Client: The target is the ribonuclease P protein component from Campylobacterota: MSGIKGDQIDEVYRKGRKFRSPYFTLFYLPHREGLHVSPVVSKKIAKKAVVRNLIKRRLRHLGRLYFSDGKIVVVAKRDLSGVEFQKLEEEFKKIVTKID
The starting nanobody is: QVQLVESGGGLVQAGGSLRLSCAASGSTIGGSPVGWYRQAPGKQRELVATIFARNPTDYADSVKGRFTISRDNAKNTVYLQMNSLKPEDTAVYYCRHRLVTDYGTYSYWGQGTQVTVSS

Co-folded model of the target and the binder:
Amino acid sequence: MSGIKGDQIDEVYRKGRKFRSPYFTLFYLPHREGLHVSPVVSKKIAKKAVVRNLIKRRLRHLGRLYFSDGKIVVVAKRDLSGVEFQKLEEEFKKIVTKID
Amino acid sequence: QVQLVESGGGLVQAGGSLRLSCAASGSTIGGSPVGWYRQAPGKQRELVATIFARNPTDYADSVKGRFTISRDNAKNTVYLQMNSLKPEDTAVYYCRHRLVTDYGTYSYWGQGTQVTVSS
Repeated sequence: MSGIKGDQIDEVYRKGRKFRSPYFTLFYLPHREGLHVSPVVSKKIAKKAVVRNLIKRRLRHLGRLYFSDGKIVVVAKRDLSGVEFQKLEEEFKKIVTKID
Repeated sequence: QVQLVESGGGLVQAGGSLRLSCAASGSTIGGSPVGWYRQAPGKQRELVATIFARNPTDYADSVKGRFTISRDNAKNTVYLQMNSLKPEDTAVYYCRHRLVTDYGTYSYWGQGTQVTVSS
């Protein structure tokens, strides 16, 4: 088992399917043994750690709500703290529906 | 071996109701997205309802407020309650189960159940 989070994220970037939305880019790699959701929010997106953690918690919650399995990296494109939850939710619905 | 069996179709008058069932064997439905699709003669198969991992749902505009998708994990079954049926709902209805493996994602489809709505 990898002990490094970065190695798991890099695998998903390299091997996963990419889905774009106005708010984030989602990478999905099929994986049978559980759900791994890795939100990515840079300091360029939000300077304050409390804001970055808020965004990460929302993205993690949405990943758990819509996906049952897989390795998922969700890269924020902007500060999502002011974006309605329903708008982010609609993008997750679209992505899950497209996965074969 | 994974099998999906749809049931509950039939002939019903406009305004009536039917409840479709999609029973799975050989795999657990719980958690995985499950969709109901329909195909009318001469038309492409269309998605009408989806239930997601933690039970959020989504519906095609044409069925919102009339159809309800639900899941019973104990029975390994997904349901589609169809109320206020219209002749344009006439179609073969299929359930689709997505299974995630280390080799990829796979779709399993049932054989379908006919729904016919008479005026």

Consultant: All the structures and binding outcomes we discuss are computed predictions, and none comes from an experiment.

Client: Numbering each chain sequentially, the first step changes the binder's F to Y at position 52 and R to A at position 96. F52, in CDR2, rests against target Y66, K93 and V96, while R96, in CDR3, forms a salt bridge with target D100. What happens?

Consultant: The pair is predicted to destabilize the complex greatly, leaving no reliable binding arrangement. Burying a hydroxyl or losing the salt bridge could be responsible. The starting design remains our baseline, the best so far.

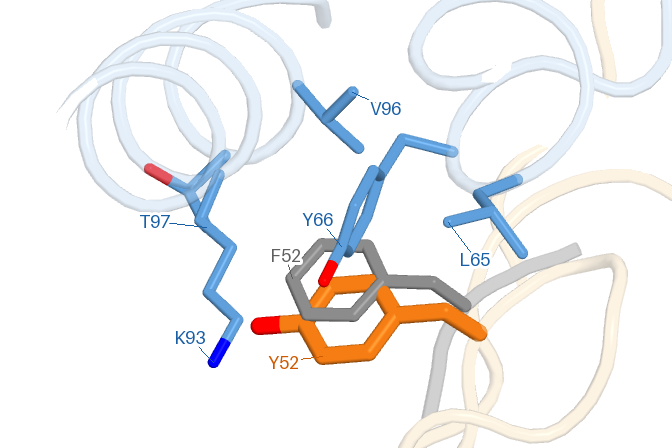
F to Y at position 52, with the old side chain gray, the new one orange, and target residues including Y66, K93 and V96 blue. Only one of the repeated predictions is pictured each time, with dashes for its possible hydrogen bonds; a bond that most other predictions lack is treated as absent in the text.

Client: What about D to Y at position 58 with R to M at position 98? D58, in CDR2, touches target K93. R98, in CDR3, hydrogen-bonds to the backbone of target V96, T97 and I99 and lies against I99 and D100.

Consultant: A large destabilization is predicted, and the binder's placement becomes uncertain. Methionine cannot donate arginine's hydrogen bonds, but the bulky tyrosine may matter too.

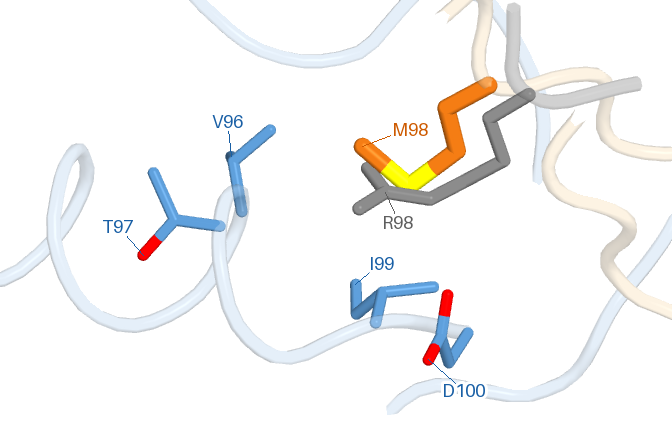
R to M at position 98, with target V96, T97, I99 and D100.

Client: And R to F at position 54 with T to Y at position 101? R54, in CDR2, touches target L65 and shares a backbone hydrogen bond with it. T101, in CDR3, grazes target P30, H31 and R32.

Consultant: This step is predicted to destabilize the complex. F54 keeps both interactions and reaches target R64, while Y101 stays peripheral. Binder Y103 gains target L29 and P30, but binder A53 loses target Y66, and binder T105 loses target Y28 and I99. Those losses may outweigh the gains.

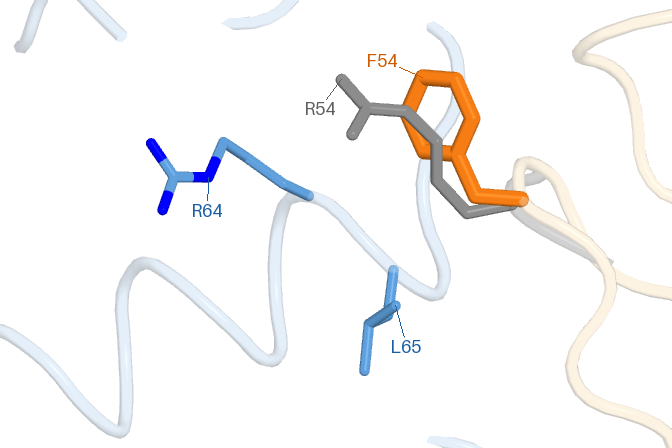
R to F at position 54, with target R64 and L65.

Client: Next is T to E at position 57 with R to F at position 98. T57, in CDR2, only brushes target K93, and R98 bonds to the target backbone.

Consultant: Together they are predicted to destabilize the complex severely, with no dependable pose. Phenylalanine's side chain offers no hydrogen bond donor, though its effect cannot be separated from the added negative charge.

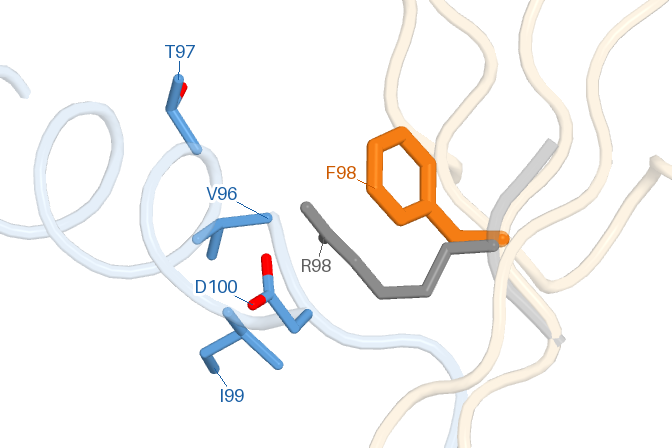
R to F at position 98, overlaid on the baseline pose, with target V96, T97, I99 and D100.

Client: How about V to K at position 100 and T to I at position 101? V100, in CDR3, sits against target P30, H31 and D69, while T101 skims the surface.

Consultant: The prediction is a greatly destabilized complex, without a trustworthy arrangement. Lysine might seem a partner for target D69, but it may be too long or too costly to bury here. The isoleucine could also contribute.

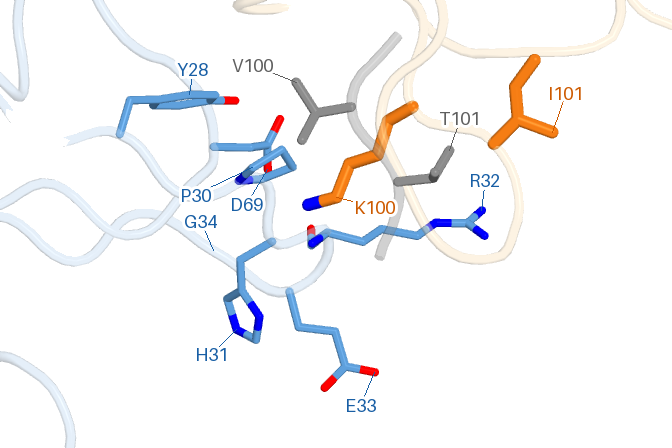
V to K at position 100 and T to I at position 101, overlaid on the baseline pose, with target P30, H31, R32 and D69.

Client: Suppose the only change is T to R at position 101, where threonine lightly touches target P30, H31 and R32.

Consultant: That is predicted to destabilize the complex. R101 finds no lasting partner, and binder D102 loses its hydrogen bond to the backbone of target R32. A long cation near that arginine may unsettle the loop.

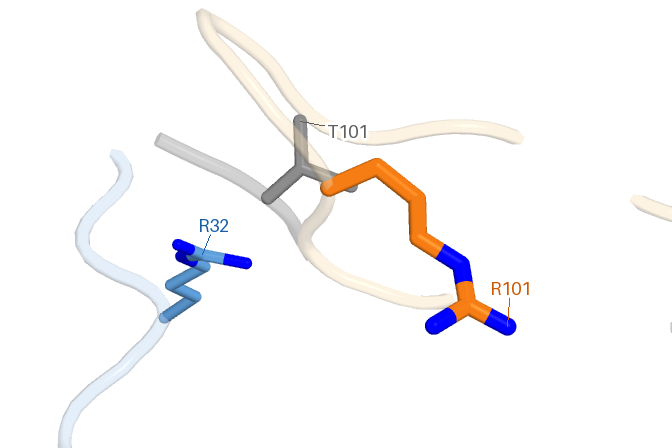
T to R at position 101, with target R32.

Client: What of D to N at position 102, the CDR3 residue that bonds to the backbone of target R32?

Consultant: It is predicted to stabilize the complex, so N102 enters the baseline. It keeps that bond and adds one to target H31, while binder R98 gains a salt bridge with target D100. The amide probably helps because it is similar in size to aspartate but can both donate and accept hydrogen bonds.

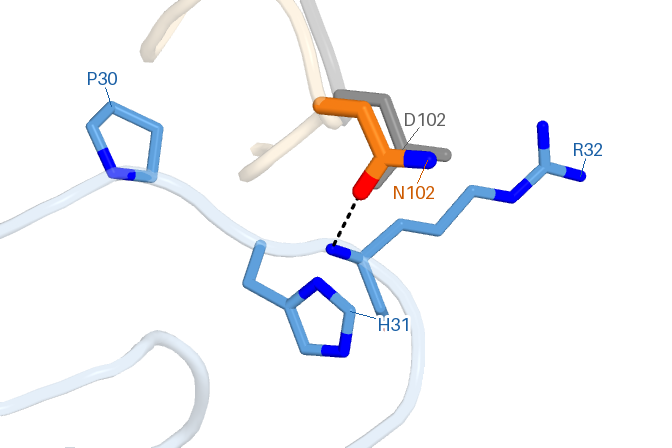
D to N at position 102, with target P30, H31 and R32.

Client: And T to Y at position 105? This CDR3 threonine lies against target Y28 and I99.

Consultant: Strong destabilization is predicted. Y105 touches the same residues, so the contacts do not explain it. The ring may simply be too large for the site.

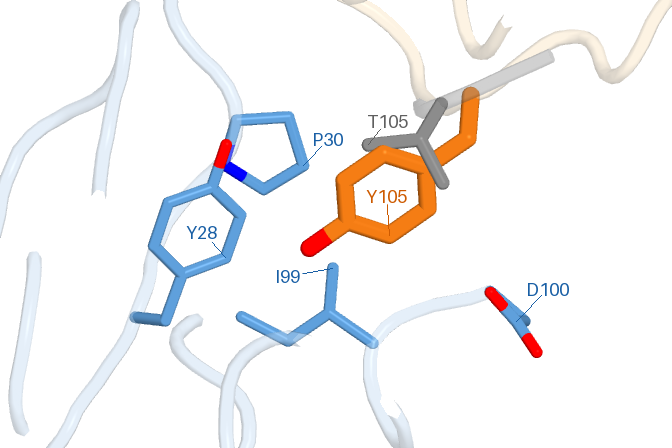
T to Y at position 105, with target Y28, P30, I99 and D100.

Client: Consider P to A at position 33 with G to F at position 104. P33, in CDR1, rests on target V96, and G104, in CDR3, grazes target P30.

Consultant: Predicted stability is essentially unchanged, and the baseline stays. A33 and F104 make only faint contact. Binder Y103 gains interactions with target E11, L29 and P30, while binder T105 loses target I99, so gains and losses may cancel.

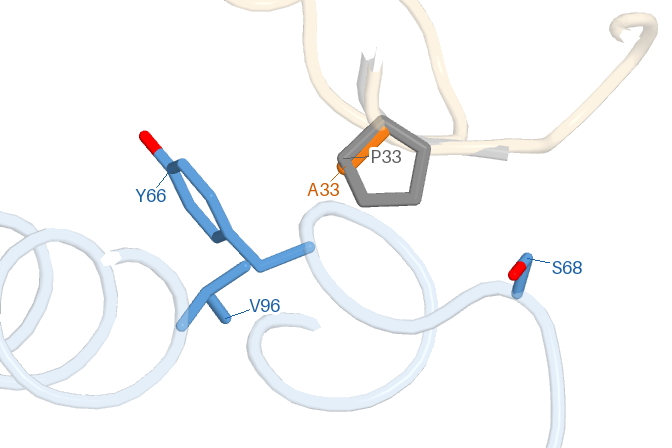
P to A at position 33, with target Y66, S68 and V96.

Client: What does R to T at position 98 do alone? R98 now bonds to the backbone of target V96 and pairs with target D100.

Consultant: The change is predicted to destabilize the complex. T98 hardly reaches target I99 and D100, suggesting it is too short. Binder S107 gains a hydrogen bond to target D100, but binder D58 comes near the similarly charged target E90.

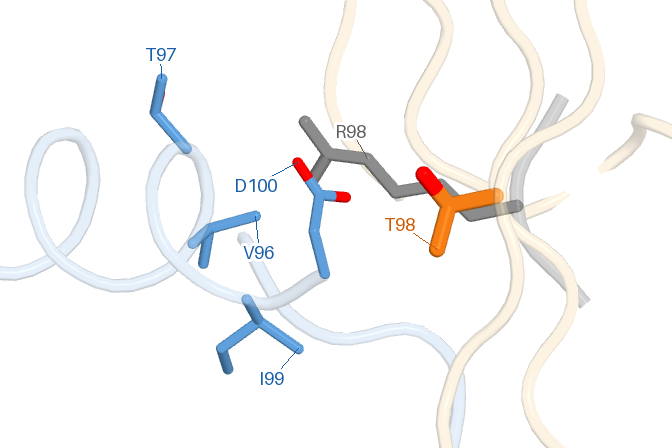
R to T at position 98, with target V96, T97, I99 and D100.

Client: And V to Y at position 100, where valine nestles against target P30 and D69?

Consultant: Here the complex is predicted to be greatly destabilized, and the binder has no convincing placement. Taken with the earlier lysine, this suggests room for only a compact side chain.

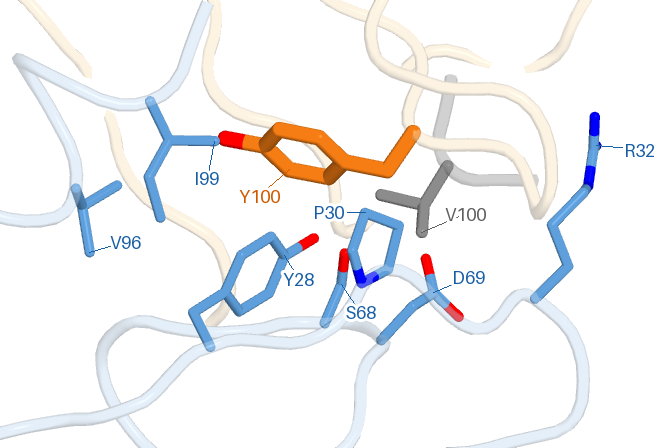
V to Y at position 100, with target residues including Y28, P30 and D69.

Client: Suppose R to T at position 98 comes with N to G at position 102. R98 holds target V96 and D100, and N102 bonds to target H31 and R32.

Consultant: That is predicted to destabilize the complex severely, leaving no reliable pose. It fares worse than the threonine alone, probably because glycine removes the amide's hydrogen bonds and loosens the loop.

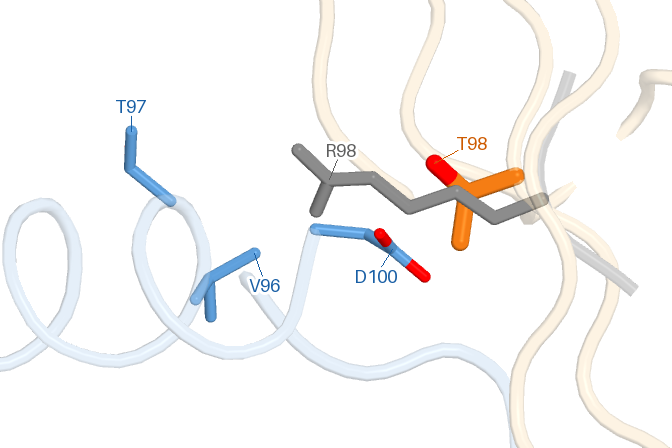
R to T at position 98, with target V96, T97 and D100.

Client: How about P to N at position 33, replacing the proline against target V96?

Consultant: Destabilization is predicted. N33 hydrogen-bonds to the backbone of target Y66 instead, and binder A53 loses its packing there. The polar bond seems a poor trade for nonpolar contact.

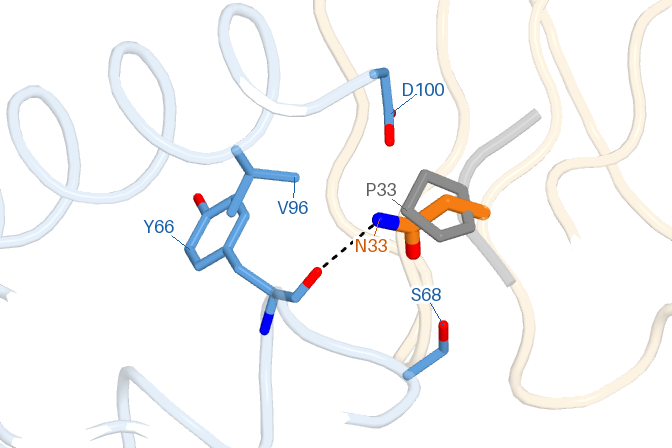
P to N at position 33, with target Y66, S68, V96 and D100.

Client: Next is R to W at position 98 with T to V at position 105. R98 engages target V96 and D100, and T105 meets target Y28 and I99.

Consultant: The pair is predicted to stabilize the complex, and both join the baseline. W98 lies against target T97 and bonds to the backbone of target I99. V105 keeps threonine's partners and adds target P30. Binder L47 and F52 also reach target T97, although binder D58 nears target E90 and binder A53 loses packing against target Y66. Tryptophan combines reach with a hydrogen bond donor, unlike methionine, phenylalanine or threonine, while valine is a nonpolar match for threonine's shape. Either change, or both, could explain the gain.

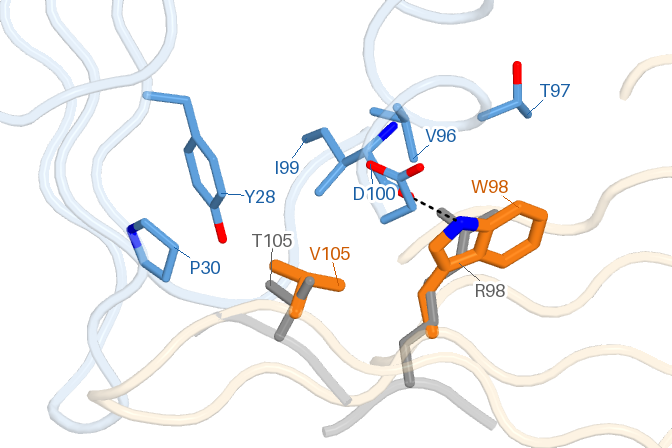
R to W at position 98 and T to V at position 105, with target Y28, P30, T97 and I99.

Client: What about D to V at position 58 with V to K at position 100? D58 forms a salt bridge with target K93 near target E90, and V100 touches target P30 and D69.

Consultant: A large destabilization is predicted, with no dependable arrangement. Any relief from repulsion comes at the price of the salt bridge, and lysine may again fit poorly.

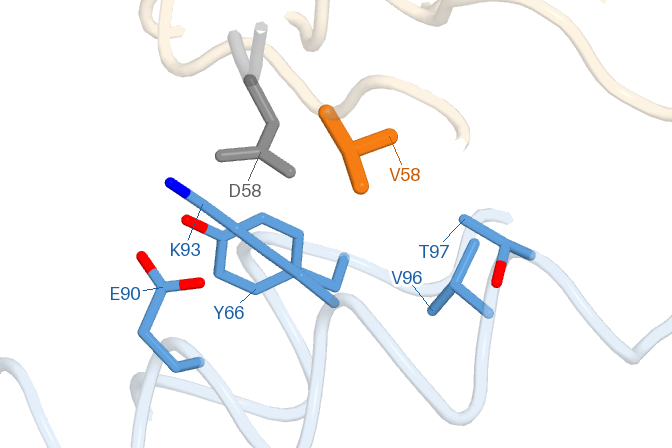
D to V at position 58, with target residues including E90 and K93.

Client: And P to V at position 33 with R to K at position 96? P33 contacts target V96, while R96 now only skims target T97, I99 and D100.

Consultant: This step is predicted to stabilize the complex, and both changes are carried forward. V33 preserves the nonpolar contact, and K96 forms a salt bridge with target D100. Binder W98, V105 and S107 also engage that aspartate, though W98 loses its backbone bond. A closer fit around target D100 may be the reason, but neither change is isolated.

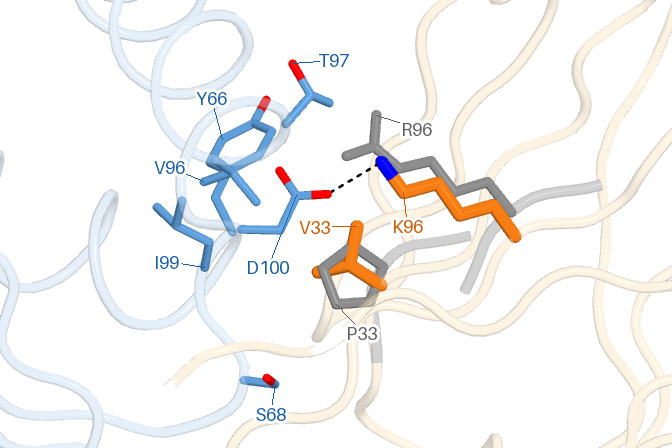
P to V at position 33 and R to K at position 96, with target V96, T97, I99 and D100.

Client: What happens with T to I at position 101 alone? T101 still just brushes target P30, H31 and R32.

Consultant: The complex is predicted to be destabilized. I101 leans on target R32, and binder W98 and Y103 gain bonds to the target backbone. However, binder W98 and V105 lose target D100, and V105 also loses target Y28. The new contact may pull the loop from a better position.

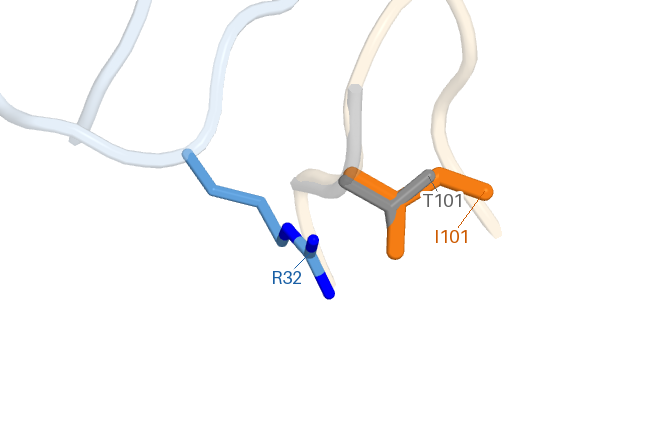
T to I at position 101, with target R32.

Client: And S to K at position 107, in CDR3, where serine hydrogen-bonds to target D100?

Consultant: It is predicted to destabilize the complex. Despite its opposite charge, K107 scarcely meets target D100. Binder W98 and V105 lose that residue too, although W98 regains its backbone bond. The short serine probably fits this crowded spot better.

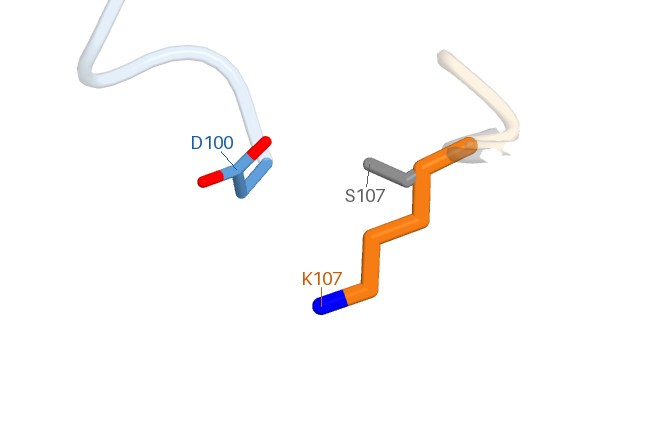
S to K at position 107, with target D100.

Client: Which design is best overall?

Consultant: The current baseline, which is predicted to form a far more stable complex than the start, with a confidently modelled interface. It carries P to V at position 33, R to K at position 96, R to W at position 98, D to N at position 102 and T to V at position 105.
Its sequence is: QVQLVESGGGLVQAGGSLRLSCAASGSTIGGSVVGWYRQAPGKQRELVATIFARNPTDYADSVKGRFTISRDNAKNTVYLQMNSLKPEDTAVYYCKHWLVTNYGVYSYWGQGTQVTVSS

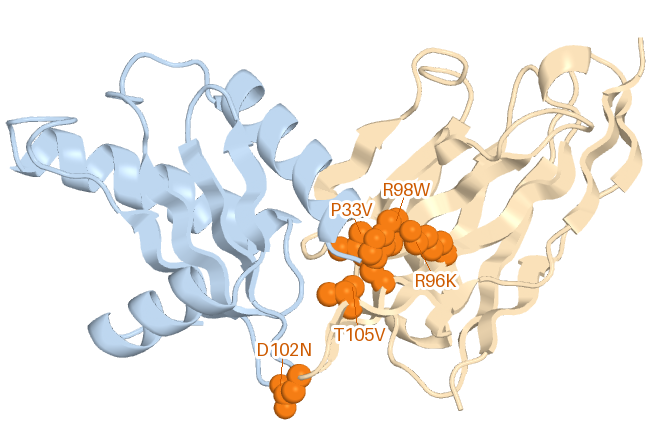
The whole final complex, with the target pale blue, the binder pale orange, and side chains that differ from the start as orange spheres.

Client: So what does this target want from a binder?

Consultant: The predictions favor a CDR3 that surrounds target D100, with lysine at position 96, a large side chain able to donate a hydrogen bond at 98, and serine at 107. They favor compact valines at binder positions 100 and 105 beside target P30, and a neutral amide at 102 for the backbone of target R32. A small nonpolar residue at position 33 suits target V96. In CDR2, binder F52, A53, R54 and P56 together cover target L65 to S68, using packing and backbone hydrogen bonds, while binder D58 pairs with target K93.

They disfavor bulky rings at binder positions 100 and 105, a short side chain at 98, asparagine at 33, glycine at 102, and anything tried that is larger than threonine at 101. Adding a lysine merely because an acid is nearby is also not enough: in these predictions, charge seems to help only where the side chain fits.